Substitutions in a minibinder against a THAP4-like beta-barrel protein

The target was a THAP4-like heme-binding beta-barrel domain-containing protein from Actinomycetes. Its site combined largely hydrophobic strand residues with neighbouring loops, one of them rich in phenylalanine and proline.

Target sequence: MTGHDTGVDQSGAPGLPEPHPRMRELAFFVGEWDAPGLFHETPFFPRKEVAKRIVATAEERGFWIMVRIEELATVANPFPLSSRYLWGYEPETDAFVADWFAGNGGRAVQRSRGWEGDRLVFEGALTIAGTGFGLRDTFTRTGEDSFHHLGEIHLDGWIPADEQHAVRTNDALLTTP

Starting 78-residue minibinder: MRELFREFLDLADEIYGKDSPLRREVIEEVLENLPEMSDEELFEFVPKMYAASYLYNGTPDPELQELMREIKREYRRR

Co-folded model of the target and the binder:
Amino acid sequence: MTGHDTGVDQSGAPGLPEPHPRMRELAFFVGEWDAPGLFHETPFFPRKEVAKRIVATAEERGFWIMVRIEELATVANPFPLSSRYLWGYEPETDAFVADWFAGNGGRAVQRSRGWEGDRLVFEGALTIAGTGFGLRDTFTRTGEDSFHHLGEIHLDGWIPADEQHAVRTNDALLTTP
Amino acid sequence: MRELFREFLDLADEIYGKDSPLRREVIEEVLENLPEMSDEELFEFVPKMYAASYLYNGTPDPELQELMREIKREYRRR
Repeated sequence: MTGHDTGVDQSGAPGLPEPHPRMRELAFFVGEWDAPGLFHETPFFPRKEVAKRIVATAEERGFWIMVRIEELATVANPFPLSSRYLWGYEPETDAFVADWFAGNGGRAVQRSRGWEGDRLVFEGALTIAGTGFGLRDTFTRTGEDSFHHLGEIHLDGWIPADEQHAVRTNDALLTTP
Repeated sequence: MRELFREFLDLADEIYGKDSPLRREVIEEVLENLPEMSDEELFEFVPKMYAASYLYNGTPDPELQELMREIKREYRRR
């Protein structure tokens, strides 16, 4: 005769490690955002309007924040970029870490010391087949539900690449699949 | 070979920025100085332009990809 499972109490067992408390400093970004903006003219490419939809979620029990970034396809931006950031914290270096990767195979690795006032700067490099350039992304809180983003590339100095003004949205029906 | 760099720059200009005065001026300067540039100066600019295309467009141009592979093969033969 097989009885019903009587249940096993889980009291007293040590838990898994917890995310570092500094991950809460990134909680501002969690949510969904409409982010109109542009890609600036650079020595390589002309200026174009680029609007983005951004969805950031806490992943892996809060050890990571996944930031999904989708460009809108438009006449001005006919080859929209799909990309993701994965943000974490490395206690050994007291730094936030960022991995960026894209649907075209692009990849970047960056680090940040965290918020300095309302500014959060991730700096590192984009590398394609062993070559690339410095990449710096500055996020500035402009309100409880808004931020500014400036992406910069390092050539002969830092120059603007893309730039957005993001506003938090609660309308998930506008999210593309 | 420097002819490959010229081909790469001409094609990139056609695809991404043929109507940009700033970009045209920079490309023209590189092409004008190409005979006097070192291999390291060429590998400072052209691969960076290629890498930057990964920020700008969601679909890499396959002809640019092939030219970059060929440039890297020639550089490894130095």

Every verdict on binding here came from a prediction, and the structures too were computed rather than measured. At the start, binder helix 2 lay against the target loop around Glu41 and Pro43, while helix 3 reached from target Phe44 to strand residues such as Phe39, Leu126 and Phe133. Each mutant was made from, and compared with, the best design so far, called the parent.

With P21E installed, the binder was predicted to be superior. In helix 2, Pro21 had only grazed target Glu41, whereas Glu21 made a backbone hydrogen bond to it. Proline lacks an amide hydrogen, so the benefit plausibly came from the backbone rather than the new charge. This mutant became the parent.

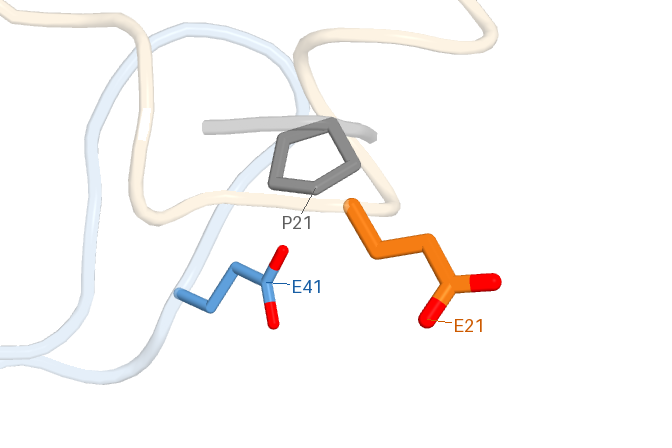
P21E beside target Glu41, with the old side chain in gray, the new one in orange and the target residue in blue. Each close-up shows one of several predicted models, with close polar atoms joined by dashes; the text follows the consensus of the predictions, so the two can differ.

Variant R23V/L34I/L55F behaved as an improved binder in the model and was carried forward. Arg23 had rested on target Pro43 and Phe44, while Val23 lay against target Phe44 and Phe45, suitably nonpolar partners. Phe55 kept leucine's contacts with target Phe39 and Leu126, and position 34 had no steady contact either way. Binder Lys48 gained target Phe44, although the Glu21 hydrogen bond disappeared. No single substitution could take the credit.

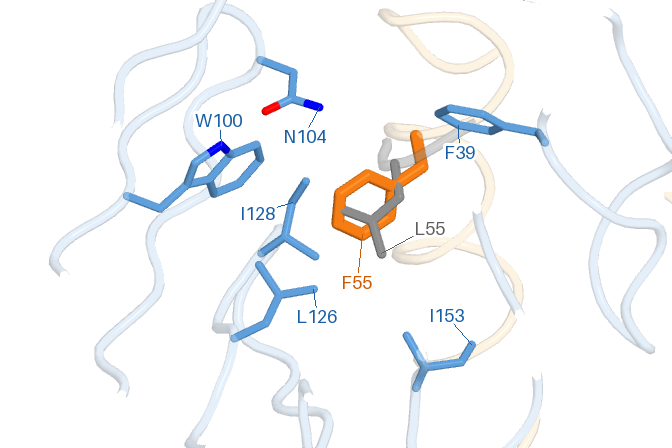
L55F among target Phe39, Trp100, Leu126 and Ile153.

The prediction for F55P/Y56V was reduced affinity. In helix 3, Pro55 traded target Leu126 for Ile128, and Val56 traded target Pro46 for Phe39. Binder Tyr54 also lost its backbone hydrogen bond to target Asn104. Removing two aromatic rings probably left the site less well filled, and proline may have distorted the helix.

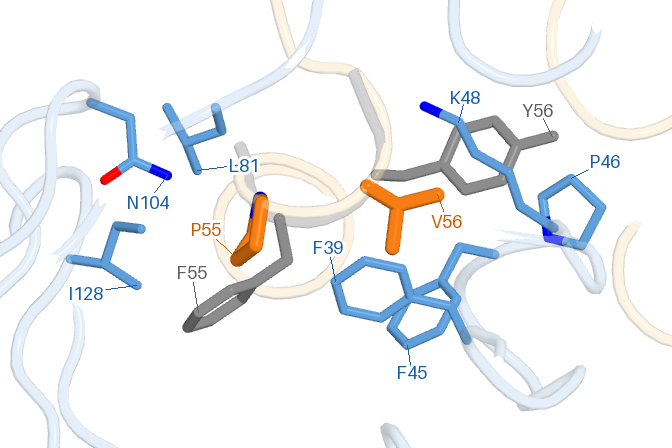
F55P/Y56V with target Phe39, Phe45, Pro46, Lys48 and Ile128.

With L22Q/A51G installed, the binder was expected to be far inferior, and it could not be reliably placed on the target. In the parent, Leu22 had covered target Glu41, Thr42 and Pro43, and Ala51 had sat against target Ile128, Thr131 and Phe133. Either substitution could have weakened nonpolar packing, and glycine also tends to loosen helices.

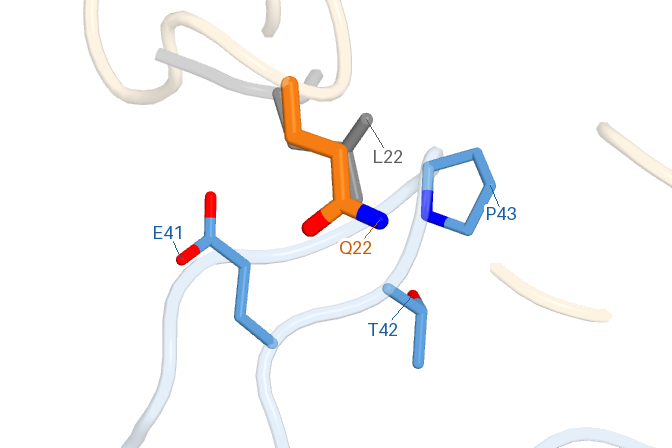
L22Q beside target Glu41, Thr42 and Pro43.

Variant E21D/K48I/Y50R was modelled as a severely compromised binder, with no dependable bound arrangement. Binder Lys48 had lain along target Phe44, Thr131 and Phe133, Tyr50 had touched target Ala129, and Glu21 had hardly reached the target. The two helix 3 substitutions therefore seemed the likelier causes, though neither was tested alone.

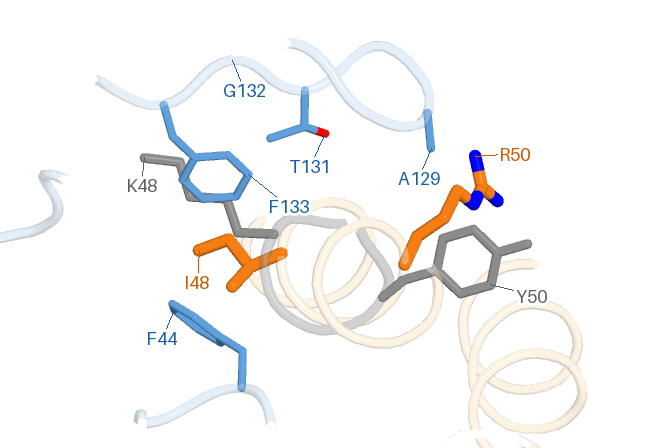
K48I/Y50R with target Phe44, Ala129, Thr131 and Phe133.

For L22S, the prediction was a large loss of affinity. Ser22 touched target Glu41 and made a backbone hydrogen bond to it, but gave up leucine's contacts with target Thr42 and Pro43. This isolated change suggested that nonpolar bulk across the loop was worth more than the added hydrogen bond.

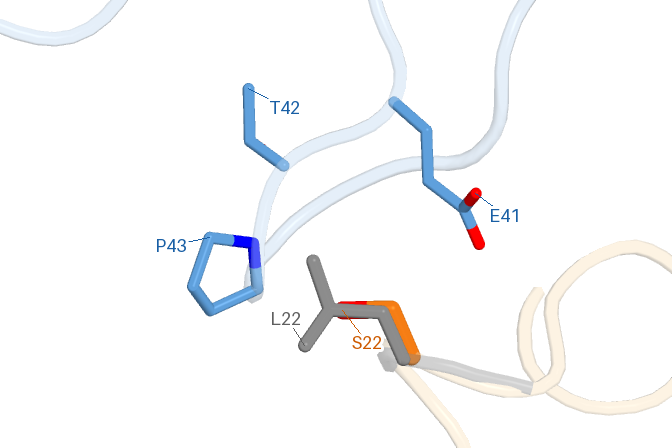
L22S beside target Glu41, Thr42 and Pro43.

With F55Y in place, the design was predicted to bind better. Tyr55 kept target Phe39 and Leu126, extended its packing to target Phe45, Leu135, Ile153, Ala161 and Asp162, and hydrogen-bonded to that aspartate. Tyrosine apparently suited a hydrophobic pocket containing a carboxylate that could accept its hydroxyl. In the following binder loop, Asn57 gained hydrogen bonds to target Lys48 and Asn104, and Gly58 paired with the backbone of target Phe79. This became the parent.

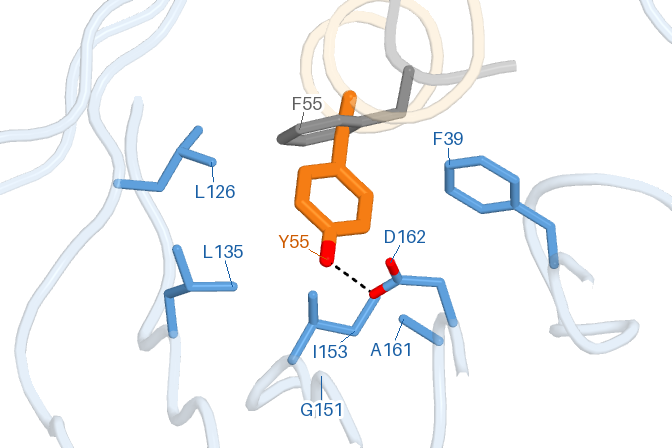
F55Y among target Phe39, Leu126, Leu135, Ile153 and Asp162.

Variant R73E behaved as a weaker binder in the prediction. Neither residue at this helix 4 position touched the target consistently. Elsewhere, binder Asn57 lost its backbone hydrogen bond to target Asn104, and binder Lys48 gained target Thr131. The contacts did not clearly explain the cost of this charge reversal.

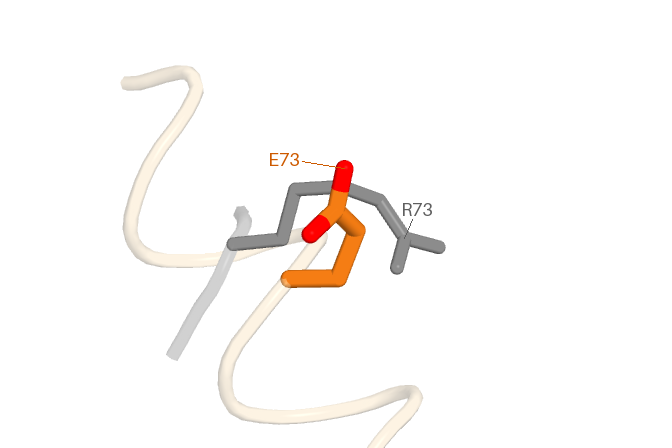
R73E, with no target residue near enough to be drawn.

The computed verdict on Y56P was strongly affinity-reducing. Tyr56 had nestled among target Phe39, Phe45, Pro46 and Lys48 and hydrogen-bonded to the Pro46 backbone. Proline retained the phenylalanine contacts and a backbone hydrogen bond to target Lys48 but lost the rest. Binder Ala52, Tyr54 and Asn57 also lost contacts, consistent with a disturbed end of helix 3.

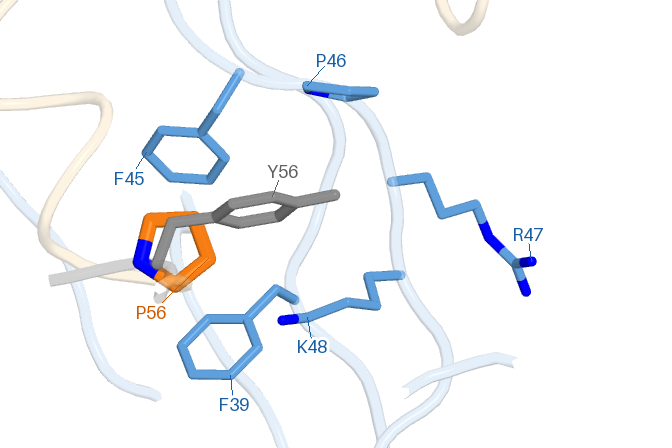
Y56P with target Phe39, Phe45, Pro46 and Lys48.

With A51P/Y56L installed, predicted binding was much poorer and no trustworthy placement emerged. Ala51 had fitted against target Thr131 and Phe133, and proline there probably strained the helix. Leu56, meanwhile, had no hydroxyl to offer the backbone of target Pro46. Either change could have been responsible.

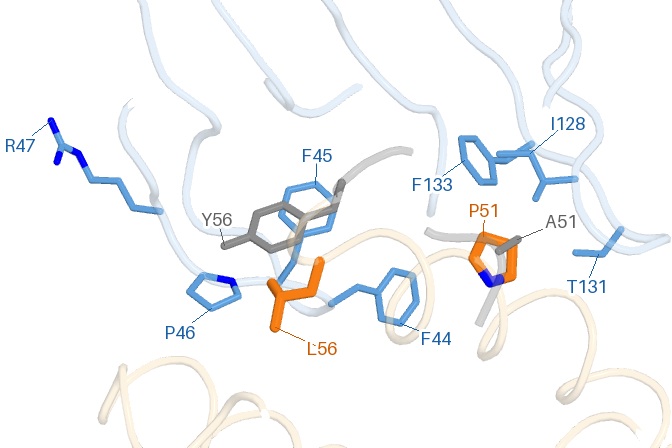
A51P/Y56L overlaid on the parent's pose, with target Phe45, Pro46, Thr131 and Phe133.

Variant F45I/A52D/Y55M was modelled as a badly compromised binder whose position on the target was uncertain. Binder Phe45 and Ala52 had both touched target Phe44, so Asp52 would have put a charge against an aromatic surface. Met55 also lacked the hydroxyl for target Asp162. These possible costs could not be separated.

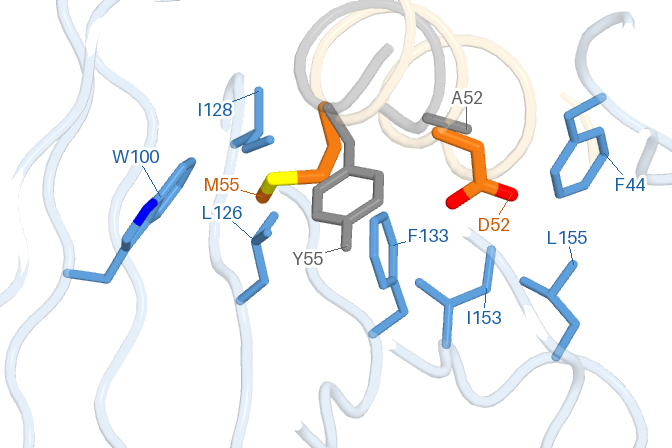
A52D/Y55M overlaid on the parent's pose, with target Phe44, Trp100, Leu126 and Phe133.

The prediction for D19Y/Y55M was lower affinity. Binder position 19 touched target Pro46 either way, but Met55 contacted only target Phe133, giving up tyrosine's pocket contacts and its bond to Asp162. Binder Tyr56 also lost target Phe39 and its hydrogen bond to Pro46. That pointed toward Y55M without isolating it.

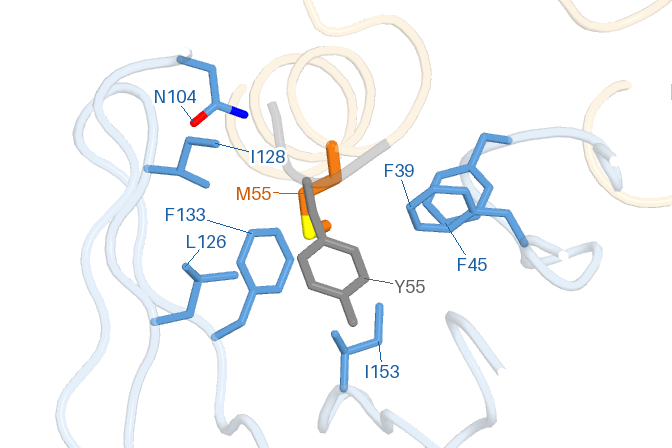
Y55M among target Phe39, Leu126, Phe133 and Ile153.

With S53Q/Y54T installed, the binder was computed to be superior, and both substitutions were kept. Ser53 had made no steady contact, whereas the longer Gln53 lay against target Phe44 and hydrogen-bonded to its backbone. Thr54 dropped target Ala129 but preserved packing with Asn104 and Ile128 and the backbone bond to Asn104. Binder Tyr55 gained target Trp100, while binder Lys48 left Phe44. Glutamine's reach was a plausible explanation, but the pair was only tested together.

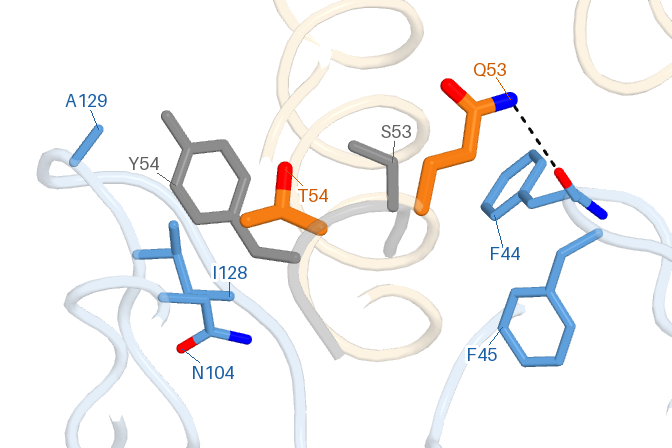
S53Q/Y54T with target Phe44, Asn104, Ile128 and Ala129.

Variant V23I/M49F/T54A behaved as a much weaker binder in the model. Ile23 exchanged target Phe44 for Pro46, Phe49 stayed on Phe44, and Ala54 lost packing against target Asn104 while keeping the backbone bond. Binder Tyr16 and Asp19 left target Pro46, and Ser20 lost its hydrogen bond to target Glu41. Extra bulk at 23 or 49 may have displaced the binder along this loop.

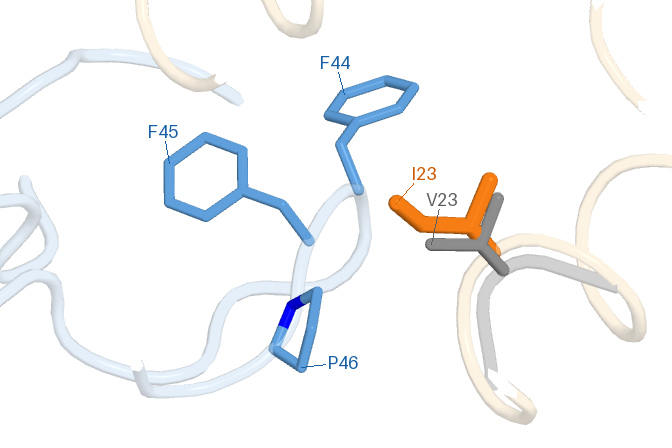
V23I with target Phe44, Phe45 and Pro46, the parent overlaid on the mutant's pose.

For F45V/M49I, the forecast was sharply reduced affinity, with no convincing bound geometry. Binder Phe45 and Met49, a helical turn apart, had both pressed on target Phe44. Their shorter, beta-branched replacements may have reached that ring poorly or destabilized helix 3.

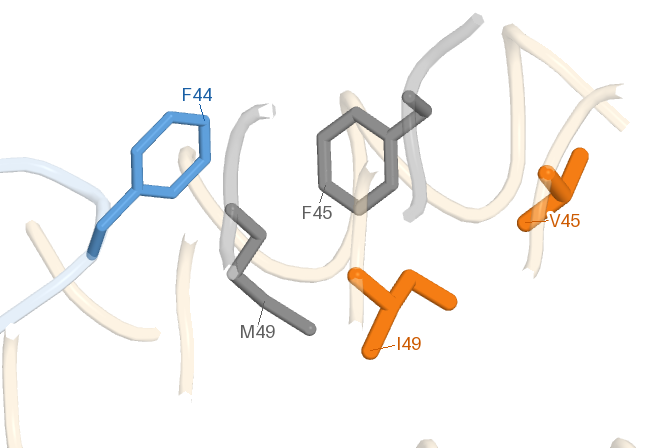
F45V/M49I overlaid on the parent's pose, beside target Phe44.

With P60D installed, the binder was predicted to be far inferior and could not be positioned with confidence. Pro60, in the loop after helix 3, had only brushed target Asn104, so direct contacts did not explain the loss. Its rigidity may have helped to shape that loop.

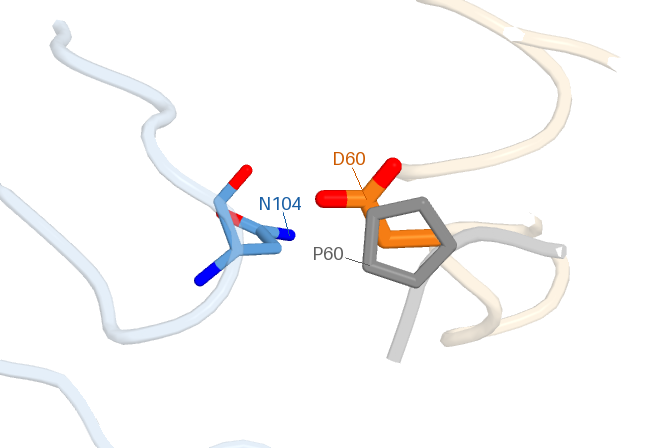
P60D overlaid on the parent's pose, beside target Asn104.

The best design overall carried P21E/R23V/L34I/S53Q/Y54T/L55Y. It was predicted to bind far better than the start, with a confidently modelled interface.

Final sequence: MRELFREFLDLADEIYGKDSELVREVIEEVLENIPEMSDEELFEFVPKMYAAQTYYNGTPDPELQELMREIKREYRRR

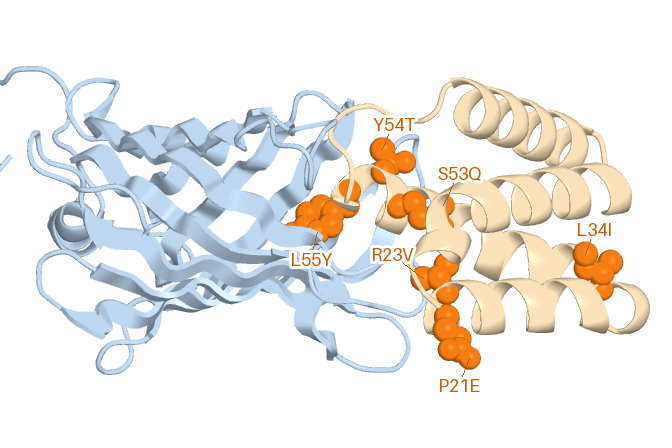
The final complex, with the target in pale blue, the binder in pale orange and side chains that differ from the start as orange spheres.

For this target, the predictions favored an interface built around two binder tyrosines at the end of helix 3. Tyr55 filled the hydrophobic strand pocket and bonded to target Asp162, while Tyr56 lay against the aromatic loop and bonded to the backbone of target Pro46. Gln53 and Thr54 were favored as a pair beside them, and Asn57 and Gly58 added hydrogen bonds to target Lys48 and Phe79. In helix 2, the predictions preferred leucine's nonpolar bulk at 22 and glutamate over proline at 21.

Evidence from combined substitutions, which was less certain, supported keeping binder Val23, Phe45 and Met49 around target Phe44, and small alanines at 51 and 52. The predictions argued against proline in helix 3, polar residues at 22, and nonaromatic replacements for either tyrosine. They also disfavored acidic replacements for binder Pro60 and Arg73, even though those residues made little or no contact with the target.